The starting design is an antibody Fv modelled against a largely helical surface of antibiotic biosynthesis monooxygenase from Brevibacillus. All structures and binding effects here are computed, not measured.

Target: MLTVFIEYKVKEEQREAYLQEMSRIPQQVAERGGRGYRFYEGLDQPCLFVESFEVEDETVYQAIKAWRTGDRRFAPYLAGGLEKMHVWAFQPVALGRS

Starting design: VH: QVQLVQSGAEVKKPGSSVKVSCKASGGNVSYLISSWVRQAPGQGLEWMGGIVLQVGYTNYAQKFQGRVTITADESTSTAYMELSSLRSEDTAVYYCAREVFIKDPDDEDDPEFNVIWGQGTTVTVSS VL: QSALTQPASVSASPGQSITISCTGTSSDEGRLENVSWYQQHPGKAPKLLIFDVNKRPSGVSHRFSGSKSGNTASLTISGLQAEDEADYYCSSDLPPPTVVFGTGTKVTVL

A model of the two together, with the target as the first chain:
């Protein structure tokens, strides 16, 4: 089980239009194996967005990463284009052993 | 101006392999996806596979799975398609295409999407 | 992967308008949201005419327009000219990098 984060900044003048484009993304992530989708905006950084969800394995993660970094629909909305869409996966680390 | 230049025509025997190159040059552009599309004589366009250039993720049409390999060399702006176990049915023109964003010097905040095609590479497979 | 269905040929006289359909299956749902159209003259590489259903890249004539209704996309060529005689392909942009092409339509100018 991996936790995926997707982070990018949206152009200020495009924020409302961008949110309309995002309306289908949670379902599309779910269809591709993402679970527990959440969507956040920076408290101190307007238009900085973070998406988070869990995936079963690295194969699912890599497919979603390719989809999101290759989906031209969102490029016009992003500050710096799709090159600035950052996608990472994190694995759990055991804490408190002994 | 963005151009894709492909390697030259090839004549191959059945059972051999071919590797076609596609070099991108020119323009103030960001490259998103590199695709390979073939067209047999008198036939339509057939997508073979592609690569998401930023992350190196490849996918292939089921028909070519196991015979086609697509790679990219970022340092030379060149993509490659290799097709193995050639047969006479593989006689076709092979195109590379790239999805790009073209930056206008006067409007860098609104890059223009386009798909740019190479000139095609004729591959003939004959005994 | 199923090909998108197009009519094999369409013909009309100069100055008329024609429409080329591109129909997906229900199993290809949602994919017509990113439909592109390509023009190909004999012996030449394809050229992008329309992307994202109805957007034209710079340098493409306003005589070309695109639309979508349900599971069918359409390319309309108004004011038909002799140089529009070519093959036309739709494509659906599935999750990157995957693309599916239509069966192709030959346009003849009478």
């Amino acid at each position: 089980m991996l936790t995926v984060f997707i982070e990018y900044k949206v152009k200020e003048e495009q924020r409302e239009a961008y949110l309309q484009e995002m309306s289908r993304i949670p379902q599309q992530v779910a269809e591709r194996g993402g679970r527990g989708y959440r969507f956040y905006e920076g408290l101190d950084q307007p238009c900085l967005f973070v998406e988070s969800f869990e995936v079963e394995d690295e194969t699912v993660y890599q497919a979603i990463k390719a989809w999101r970094t290759g989906d031209r629909r969102f490029a016009p909305y992003l500050a710096g284009g799709l090159e600035k869409m950052h996608v990472w996966a994190f694995q759990p680390v055991a804490l408190g052993r002994s | 101006q963005v151009q894709l230049v492909q390697s030259g025509a090839e004549v191959k025997k059945p059972g051999s392999s071919v590797k076609v190159s596609c070099k991108a040059s020119g323009g103030n552009v960001s490259y998103l996806i590199s695709s390979w599309v073939r067209q047999a004589p008198g036939q339509g366009l057939e997508w073979m596979g592609g690569i998401v250039l930023q992350v190196g993720y490849t996918n292939y049409a089921q028909k070519f799975q196991g015979r086609v390999t697509i790679t990219a060399d970022e340092s030379t702006s060149t993509a490659y398609m290799e097709l193995s176990s050639l047969r006479s049915e593989d006689t076709a023109v092979y195109y590379c295409a790239r999805e790009v964003f073209i930056k206008d010097p006067d409007d860098e905040d609104d890059p223009e999407f386009n798909v740019i095609w190479g000139q095609g590479t004729t591959v003939t497979v004959s005994s | 992967q199923s090909a998108l269905t197009q009519p094999a040929s369409v013909s009309a006289s100069p100055g008329q308008s024609i429409t080329i359909s591109c129909t997906g299956t229900s199993s290809d749902e949602g994919r017509l949201e990113n439909v592109s159209w390509y023009q190909q003259h004999p012996g030449k590489a394809p050229k992008l005419l329309i992307f994202d259903v109805n957007k034209r890249p710079s340098g493409v004539s306003h005589r070309f327009s695109g639309s979508k209704s349900g599971n069918t996309a359409s390319l309309t060529i108004s004011g038909l000219q002799a140089e529009d005689e070519a093959d036309y392909y739709c494509s659906s942009d599935l999750p990157p990098p995957t693309v599916v092409f239509g069966t192709g339509t030959k346009v003849t100018v009478l």

Numbering is sequential along each chain rather than by an antibody scheme. Target Arg72 forms salt bridges with heavy-chain Glu99 and light-chain Asp52 and Asp93, while heavy-chain Leu32, Phe101 and Phe113 lie against it. Heavy-chain Val55 and Tyr57 rest on the target helix around Ala66. Light-chain Pro96 meets target Trp67 and Gly70, and light-chain Glu33 pairs with target Arg24.

Candidate 1 changes heavy-chain phenylalanine 101 to leucine, light-chain asparagine 34 to aspartate and light-chain valine 53 to aspartate. Predicted binding is much weaker than for the starting design, which remains the reference, the best design so far. In the reference, Phe101 lies against target Arg72 and Ala75, Asn34 touches target Arg73, and Val53 has no consistent partner. The candidate cannot be placed reliably on the target, so its contacts offer no explanation.

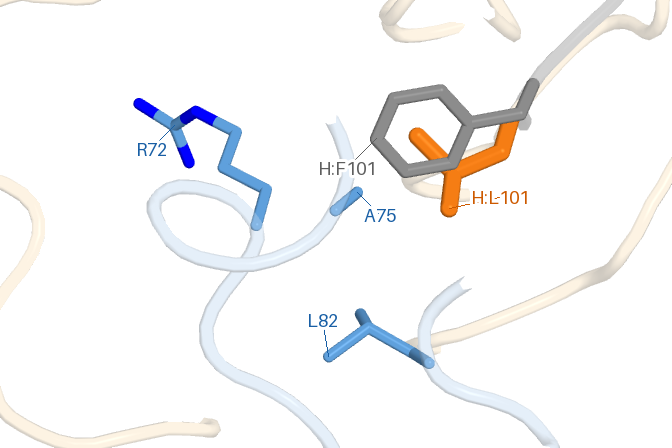
Heavy-chain phenylalanine 101 to leucine near target Arg72, Ala75 and Leu82, with the old side chain gray, the new one orange and target residues blue. The close-ups each come from a single predicted structure, whose polar contacts are dashed; the discussion ignores those that don't recur across predictions.

Candidate 2, heavy-chain leucine 32 to histidine with heavy-chain tyrosine 57 to isoleucine, is predicted to weaken binding greatly. Leu32 normally touches target Gly70, Arg72 and Leu82, and Tyr57 covers target Gln62, Ala63 and Ala66. A more polar residue at one site and a smaller one at the other could spoil this packing, but no dependable model of the complex emerges.

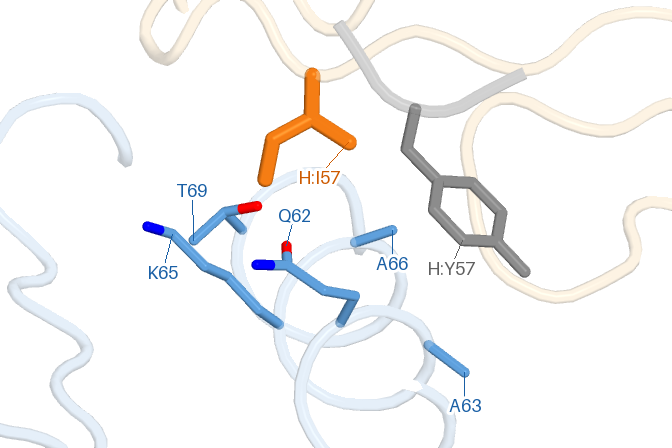
Heavy-chain tyrosine 57 to isoleucine, beside target Gln62, Ala63 and Ala66.

Candidate 3 takes light-chain aspartate 52 to tyrosine and light-chain aspartate 93 to glutamate, and predicted binding is far weaker. Both aspartates pair with target Arg72 in the reference. Removing one charge and displacing the other plausibly disrupts this acidic cluster, although the new binding geometry is uncertain.

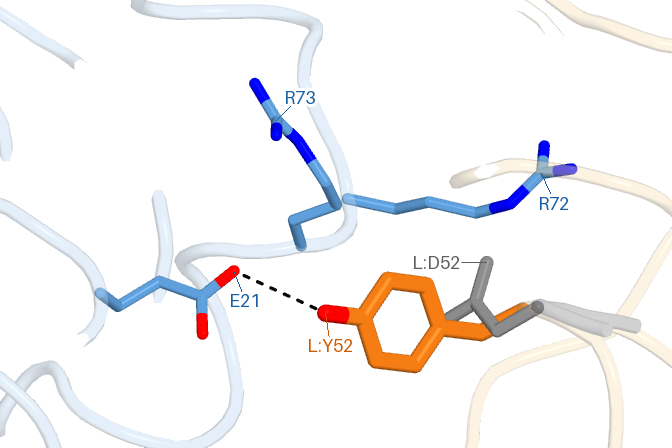
Light-chain aspartate 52 to tyrosine, with target Glu21, Arg72 and Arg73.

Candidate 4 combines heavy-chain glutamine 54 to arginine, heavy-chain phenylalanine 113 to tyrosine and light-chain asparagine 34 to tyrosine. Predicted binding is stronger. Where Gln54 in CDR-H2 only grazes a target loop, the longer arginine donates hydrogen bonds to that loop's backbone at Leu82 and Met85. Tyr113 keeps its ring against target Arg72 and adds a hydrogen bond to it. Tyr34 extends the old contact with target Arg73 across Asp71, Arg72 and Arg73, with hydrogen bonds as well as packing. Any of these could contribute, and all three substitutions pass into the new reference.

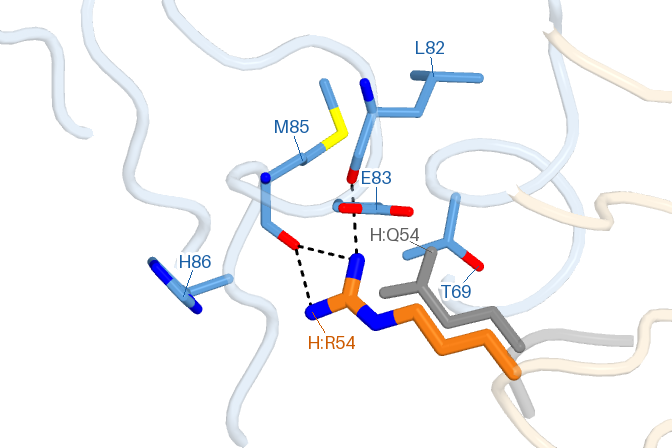
Heavy-chain glutamine 54 to arginine, near target Thr69, Leu82, Glu83 and Met85.

Candidate 5 changes heavy-chain lysine 103 to histidine, heavy-chain tyrosine 113 to phenylalanine and light-chain tyrosine 34 to tryptophan. Predicted binding is essentially unchanged, and the reference stays. His103 loses a marginal contact with target Glu83. Phe113 and Trp34 still lie against target Arg72 and Arg73, respectively, but lack the tyrosines' hydrogen bonds. Those bonds may therefore add little, unless the substitutions offset one another.

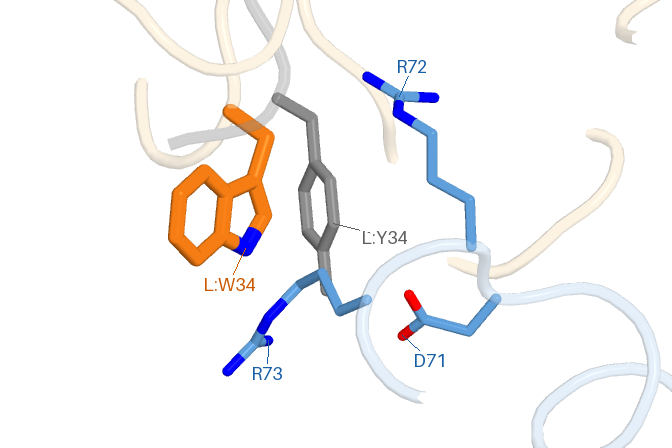
Light-chain tyrosine 34 to tryptophan, alongside target Asp71, Arg72 and Arg73.

Candidate 6 has one substitution, heavy-chain aspartate 110 to tyrosine, which is predicted to strengthen binding. The CDR-H3 aspartate scarcely reaches target Lys11, whereas tyrosine lies along that lysine and hydrogen-bonds to target Glu13 and Gln14. The ring probably suits the lysine's hydrocarbon stem while carrying a hydroxyl out to the polar neighbours. Tyr110 joins the reference.

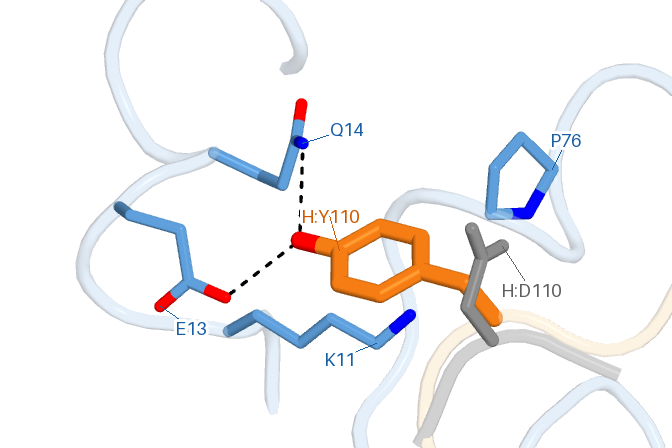
Heavy-chain aspartate 110 to tyrosine, with target Lys11, Glu13 and Gln14.

In candidate 7, heavy-chain phenylalanine 101 to tyrosine makes predicted binding much weaker. This CDR-H3 ring still touches target Ala75 but trades its packing against target Arg72 for a hydrogen bond to that residue's backbone. Elsewhere, heavy-chain Tyr110 loses its bond to target Gln14, and heavy-chain Arg54 gains contact with target Thr69. Accommodating the hydroxyl may shift the loop at a cost the new bond cannot repay.

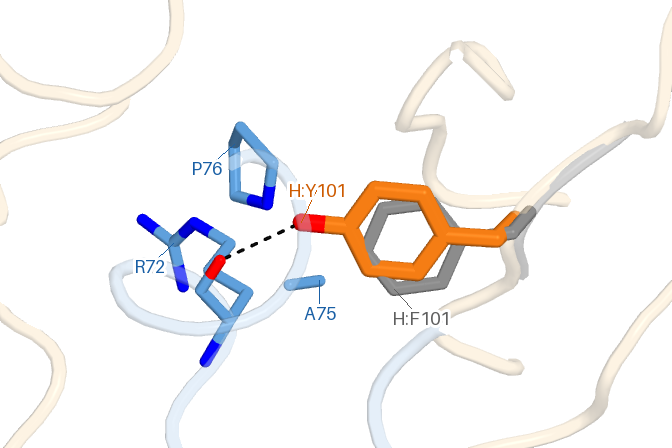
Heavy-chain phenylalanine 101 to tyrosine, beside target Arg72, Ala75 and Pro76.

Candidate 8 pairs heavy-chain tyrosine 110 to glycine with heavy-chain tyrosine 113 to phenylalanine, and is predicted to weaken binding sharply. Glycine gives up the contacts with target Lys11, Glu13 and Gln14, and the backbone hydrogen bond from heavy-chain Asp109 to target Lys11 also goes, perhaps because the loop loosens. Phe113 retains packing against target Arg72 without the hydrogen bond.

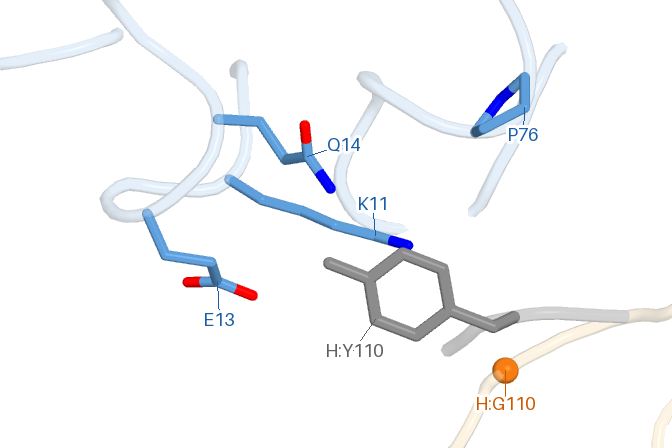
Heavy-chain tyrosine 110 to glycine, near target Lys11, Glu13 and Gln14.

Candidate 9 changes heavy-chain tyrosine 110 to asparagine and light-chain tyrosine 34 to arginine. Predicted binding is weaker. Asn110 hydrogen-bonds to target Lys11 but misses Glu13 and Gln14. Arg34 keeps a backbone hydrogen bond with target Arg72, loses the contacts with target Arg73 and brings its positive charge close to Arg72. Shorter reach and repulsion may both play a part.

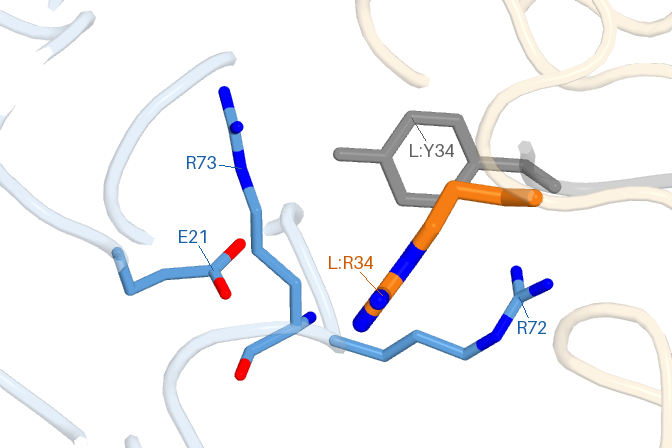
Light-chain tyrosine 34 to arginine, with target Glu21, Arg72 and Arg73.

Candidate 10 carries heavy-chain serine 34 to alanine, heavy-chain tyrosine 110 to aspartate and light-chain tyrosine 34 to asparagine, together predicted to weaken binding. Heavy-chain position 34 has no regular target contact either way. Light-chain Asn34 keeps the backbone bond with target Arg72 but lets go of Arg73, and Asp110 merely brushes target Lys11. Undoing the gain of candidate 6 could be enough to explain the result.

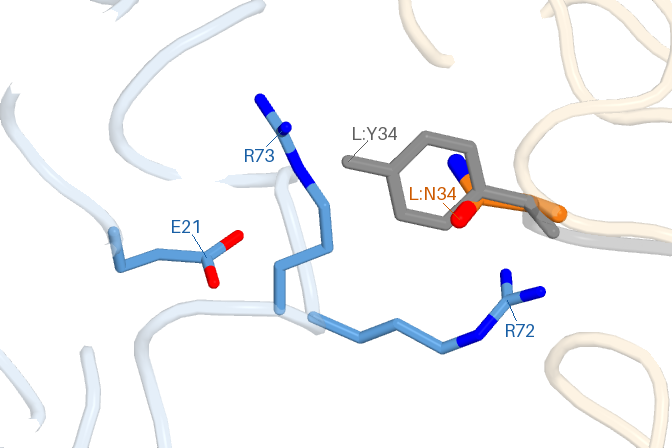
Light-chain tyrosine 34 to asparagine, near target Glu21, Arg72 and Arg73.

With heavy-chain arginine 54 to histidine alone, candidate 11 has weaker predicted binding. The hydrogen bonds to the target backbone at Leu82 and Met85 disappear, and contact with target Glu83 becomes faint. Histidine appears too short to deliver a donor to these carbonyls, as does the original glutamine.

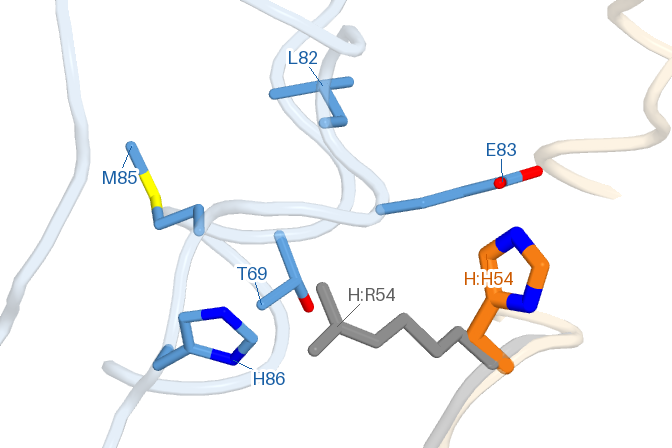
Heavy-chain arginine 54 to histidine, beside target Leu82, Glu83 and Met85.

Candidate 12 changes light-chain tyrosine 34 to aspartate and light-chain proline 95 to aspartate. The pair is predicted to strengthen binding. Pro95 in CDR-L3 hardly meets target Arg32, while Asp95 forms a salt bridge with it and rests against target Trp67. Asp34 surrenders the tyrosine's hydrogen bonds and only skims target Arg72. The new charge pair is the likelier source of the gain, though neither substitution is tested alone. Both enter the reference.

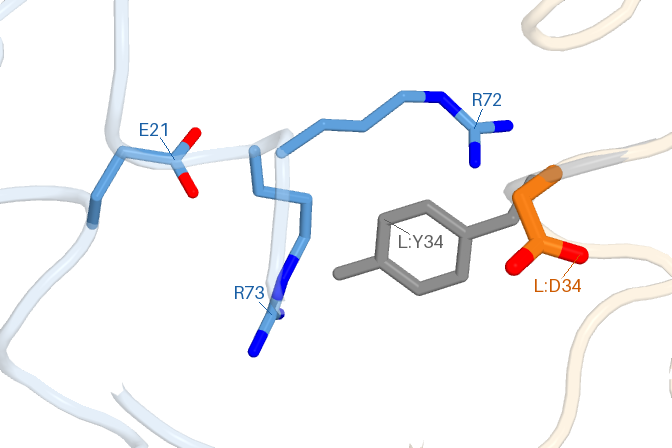
Light-chain tyrosine 34 to aspartate, alongside target Glu21, Arg72 and Arg73.

Candidate 13 combines heavy-chain leucine 32 to arginine, heavy-chain tyrosine 110 to serine and light-chain aspartate 93 to serine. Predicted binding is much weaker. The new arginine loses leucine's close fit against target Gly70 and Leu82, Ser110 falls short of the target patch around Lys11, and Ser93 cannot form the salt bridge to target Arg72. With three sites disturbed, their shares cannot be separated.

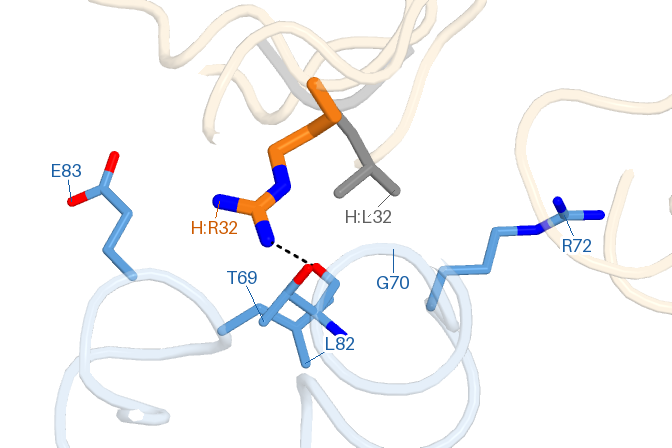
Heavy-chain leucine 32 to arginine, with target Gly70, Arg72 and Leu82.

Candidate 14, heavy-chain isoleucine 33 to threonine plus heavy-chain phenylalanine 101 to valine, is predicted to weaken binding greatly. Thr33 loses a glancing contact with target Gly70, and Val101 leaves target Arg72 and scarcely reaches Ala75. The disturbance seems to spread, as heavy-chain Leu32 parts from target Gly70 and heavy-chain Tyr110 from target Lys11 and Glu13. New contacts from heavy-chain Ser30 and Arg54 to target Glu83 and Thr69, respectively, apparently do not compensate.

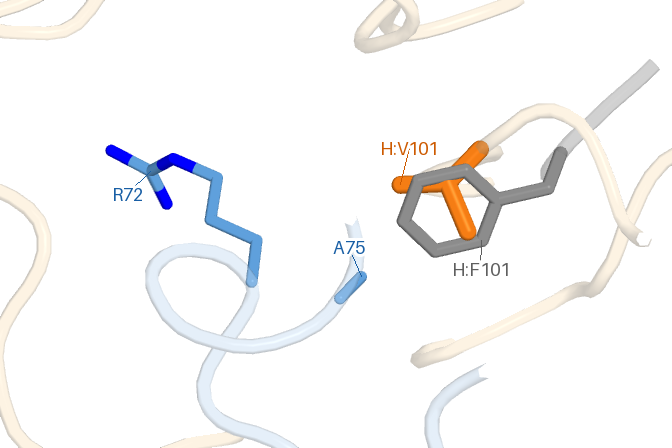
Heavy-chain phenylalanine 101 to valine, near target Arg72 and Ala75.

Candidate 15 changes only heavy-chain phenylalanine 101 to leucine, and predicted binding is weaker. Leucine loses target Arg72 and just grazes Ala75, while heavy-chain Leu32 again separates from target Gly70. Hydrophobicity alone seems insufficient here, probably because a flat ring fits against the arginine better than a branched chain.

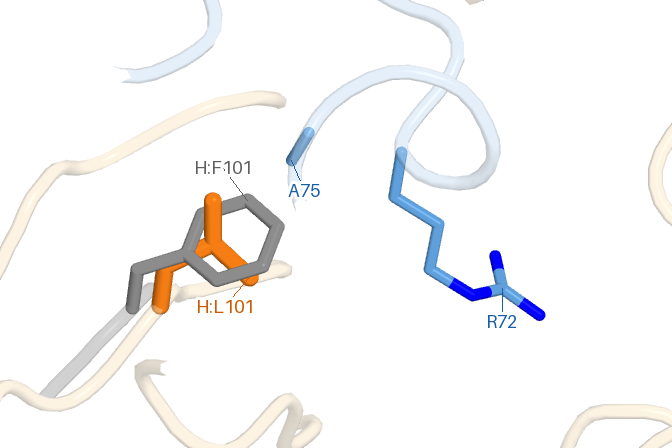
Heavy-chain phenylalanine 101 to leucine, beside target Arg72 and Ala75.

Candidate 16 takes heavy-chain leucine 32 to valine, heavy-chain phenylalanine 101 to leucine and light-chain proline 96 to serine. Predicted binding is far weaker. All three trim nonpolar surface that, in the reference, covers target Trp67, Gly70, Arg72, Ala75 and Leu82. Cumulative loss of packing is plausible, but the modelled placement is too uncertain to show it.

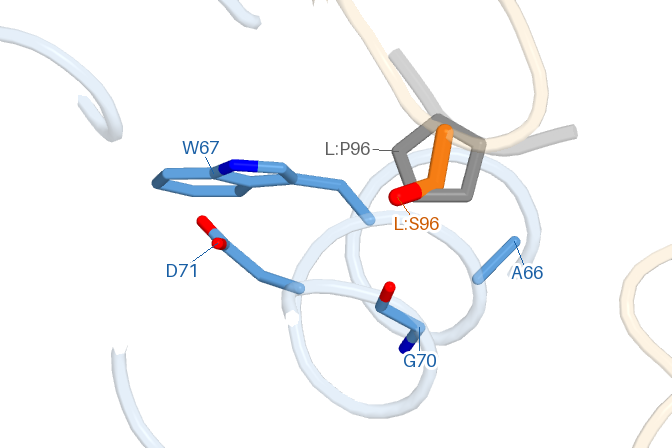
Light-chain proline 96 to serine, with target Trp67 and Gly70.

In candidate 17, heavy-chain tyrosine 113 to phenylalanine and light-chain aspartate 95 to glutamate are predicted to weaken binding. Phe113 again lacks the hydrogen bond to target Arg72. Glu95 preserves the salt bridge with target Arg32 but leaves target Trp67, and light-chain Glu33 loses its pairing with target Arg24. Since candidate 5 tolerates Phe113, the longer acid is the likelier cause, though it is not isolated.

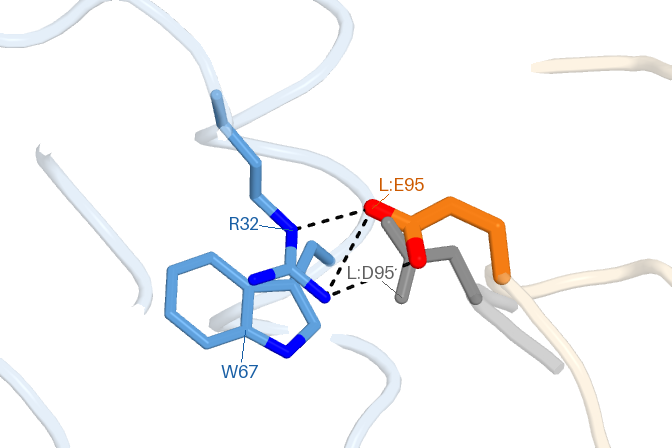
Light-chain aspartate 95 to glutamate, near target Arg32 and Trp67.

Candidate 18 makes three heavy-chain substitutions: arginine 54 to lysine, tyrosine 110 to aspartate and tyrosine 113 to phenylalanine. Predicted binding is much weaker. Asp110 abandons the target patch around Lys11, and Phe113 drops its hydrogen bond to target Arg72. Yet Lys54 bonds to the target backbone at Leu82, Glu83 and Met85 and touches target Thr69, while heavy-chain Ser30 gains a bond to Glu83. Losing Tyr110 probably contributes, but the contacts do not fully explain so large a drop.

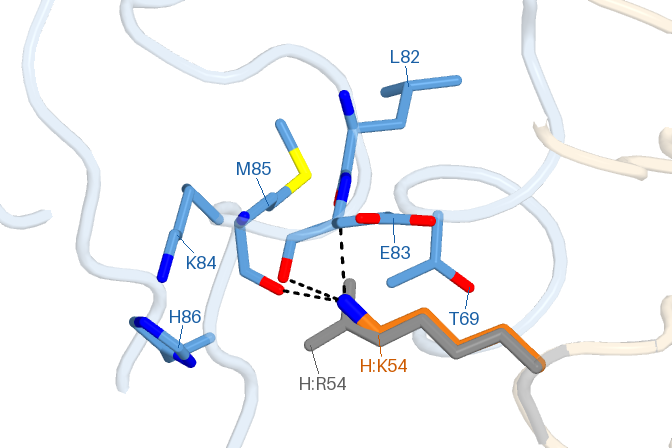
Heavy-chain arginine 54 to lysine, with target Thr69, Leu82, Glu83 and Met85.

The best design overall is candidate 12, with a confidently modelled interface and much stronger predicted binding than the start. It carries forward heavy-chain Arg54, Tyr110 and Tyr113 and light-chain Asp34 and Asp95.

Final design: VH: QVQLVQSGAEVKKPGSSVKVSCKASGGNVSYLISSWVRQAPGQGLEWMGGIVLRVGYTNYAQKFQGRVTITADESTSTAYMELSSLRSEDTAVYYCAREVFIKDPDDEDYPEYNVIWGQGTTVTVSS VL: QSALTQPASVSASPGQSITISCTGTSSDEGRLEDVSWYQQHPGKAPKLLIFDVNKRPSGVSHRFSGSKSGNTASLTISGLQAEDEADYYCSSDLDPPTVVFGTGTKVTVL

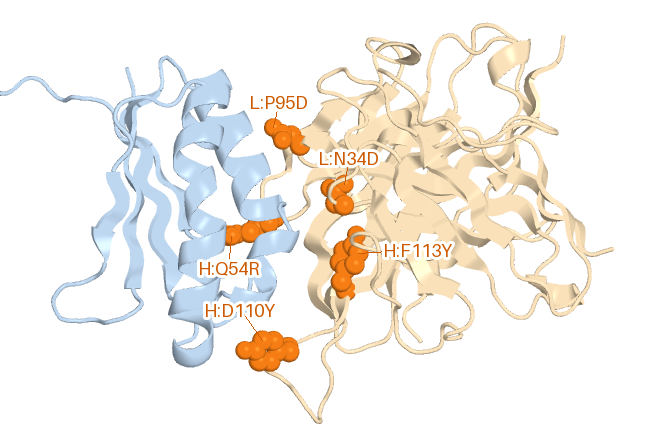
The whole final complex, with the target pale blue, the binder pale orange and side chains that differ from the start as orange spheres.

The predictions favor a binder that surrounds target Arg72 with acids (heavy-chain Glu99, light-chain Asp52 and Asp93) and aromatic rings (heavy-chain 101 and 113). Single substitutions give the clearest preferences, all on the heavy chain: phenylalanine at 101, a long donor such as arginine at 54 for the target backbone at Leu82 and Met85, and tyrosine at 110 for target Lys11, Glu13 and Gln14. Combined substitutions suggest a short acid at light-chain 95 facing target Arg32, and retained packing from heavy-chain Leu32 and Tyr57 and light-chain Pro96. Light-chain 34 appears more permissive. The predictions disfavor adding a hydroxyl or removing the ring at heavy-chain 101, shortening heavy-chain 54 to histidine, placing small residues at heavy-chain 110 and, less certainly, removing acids or adding positive charge beside target Arg72.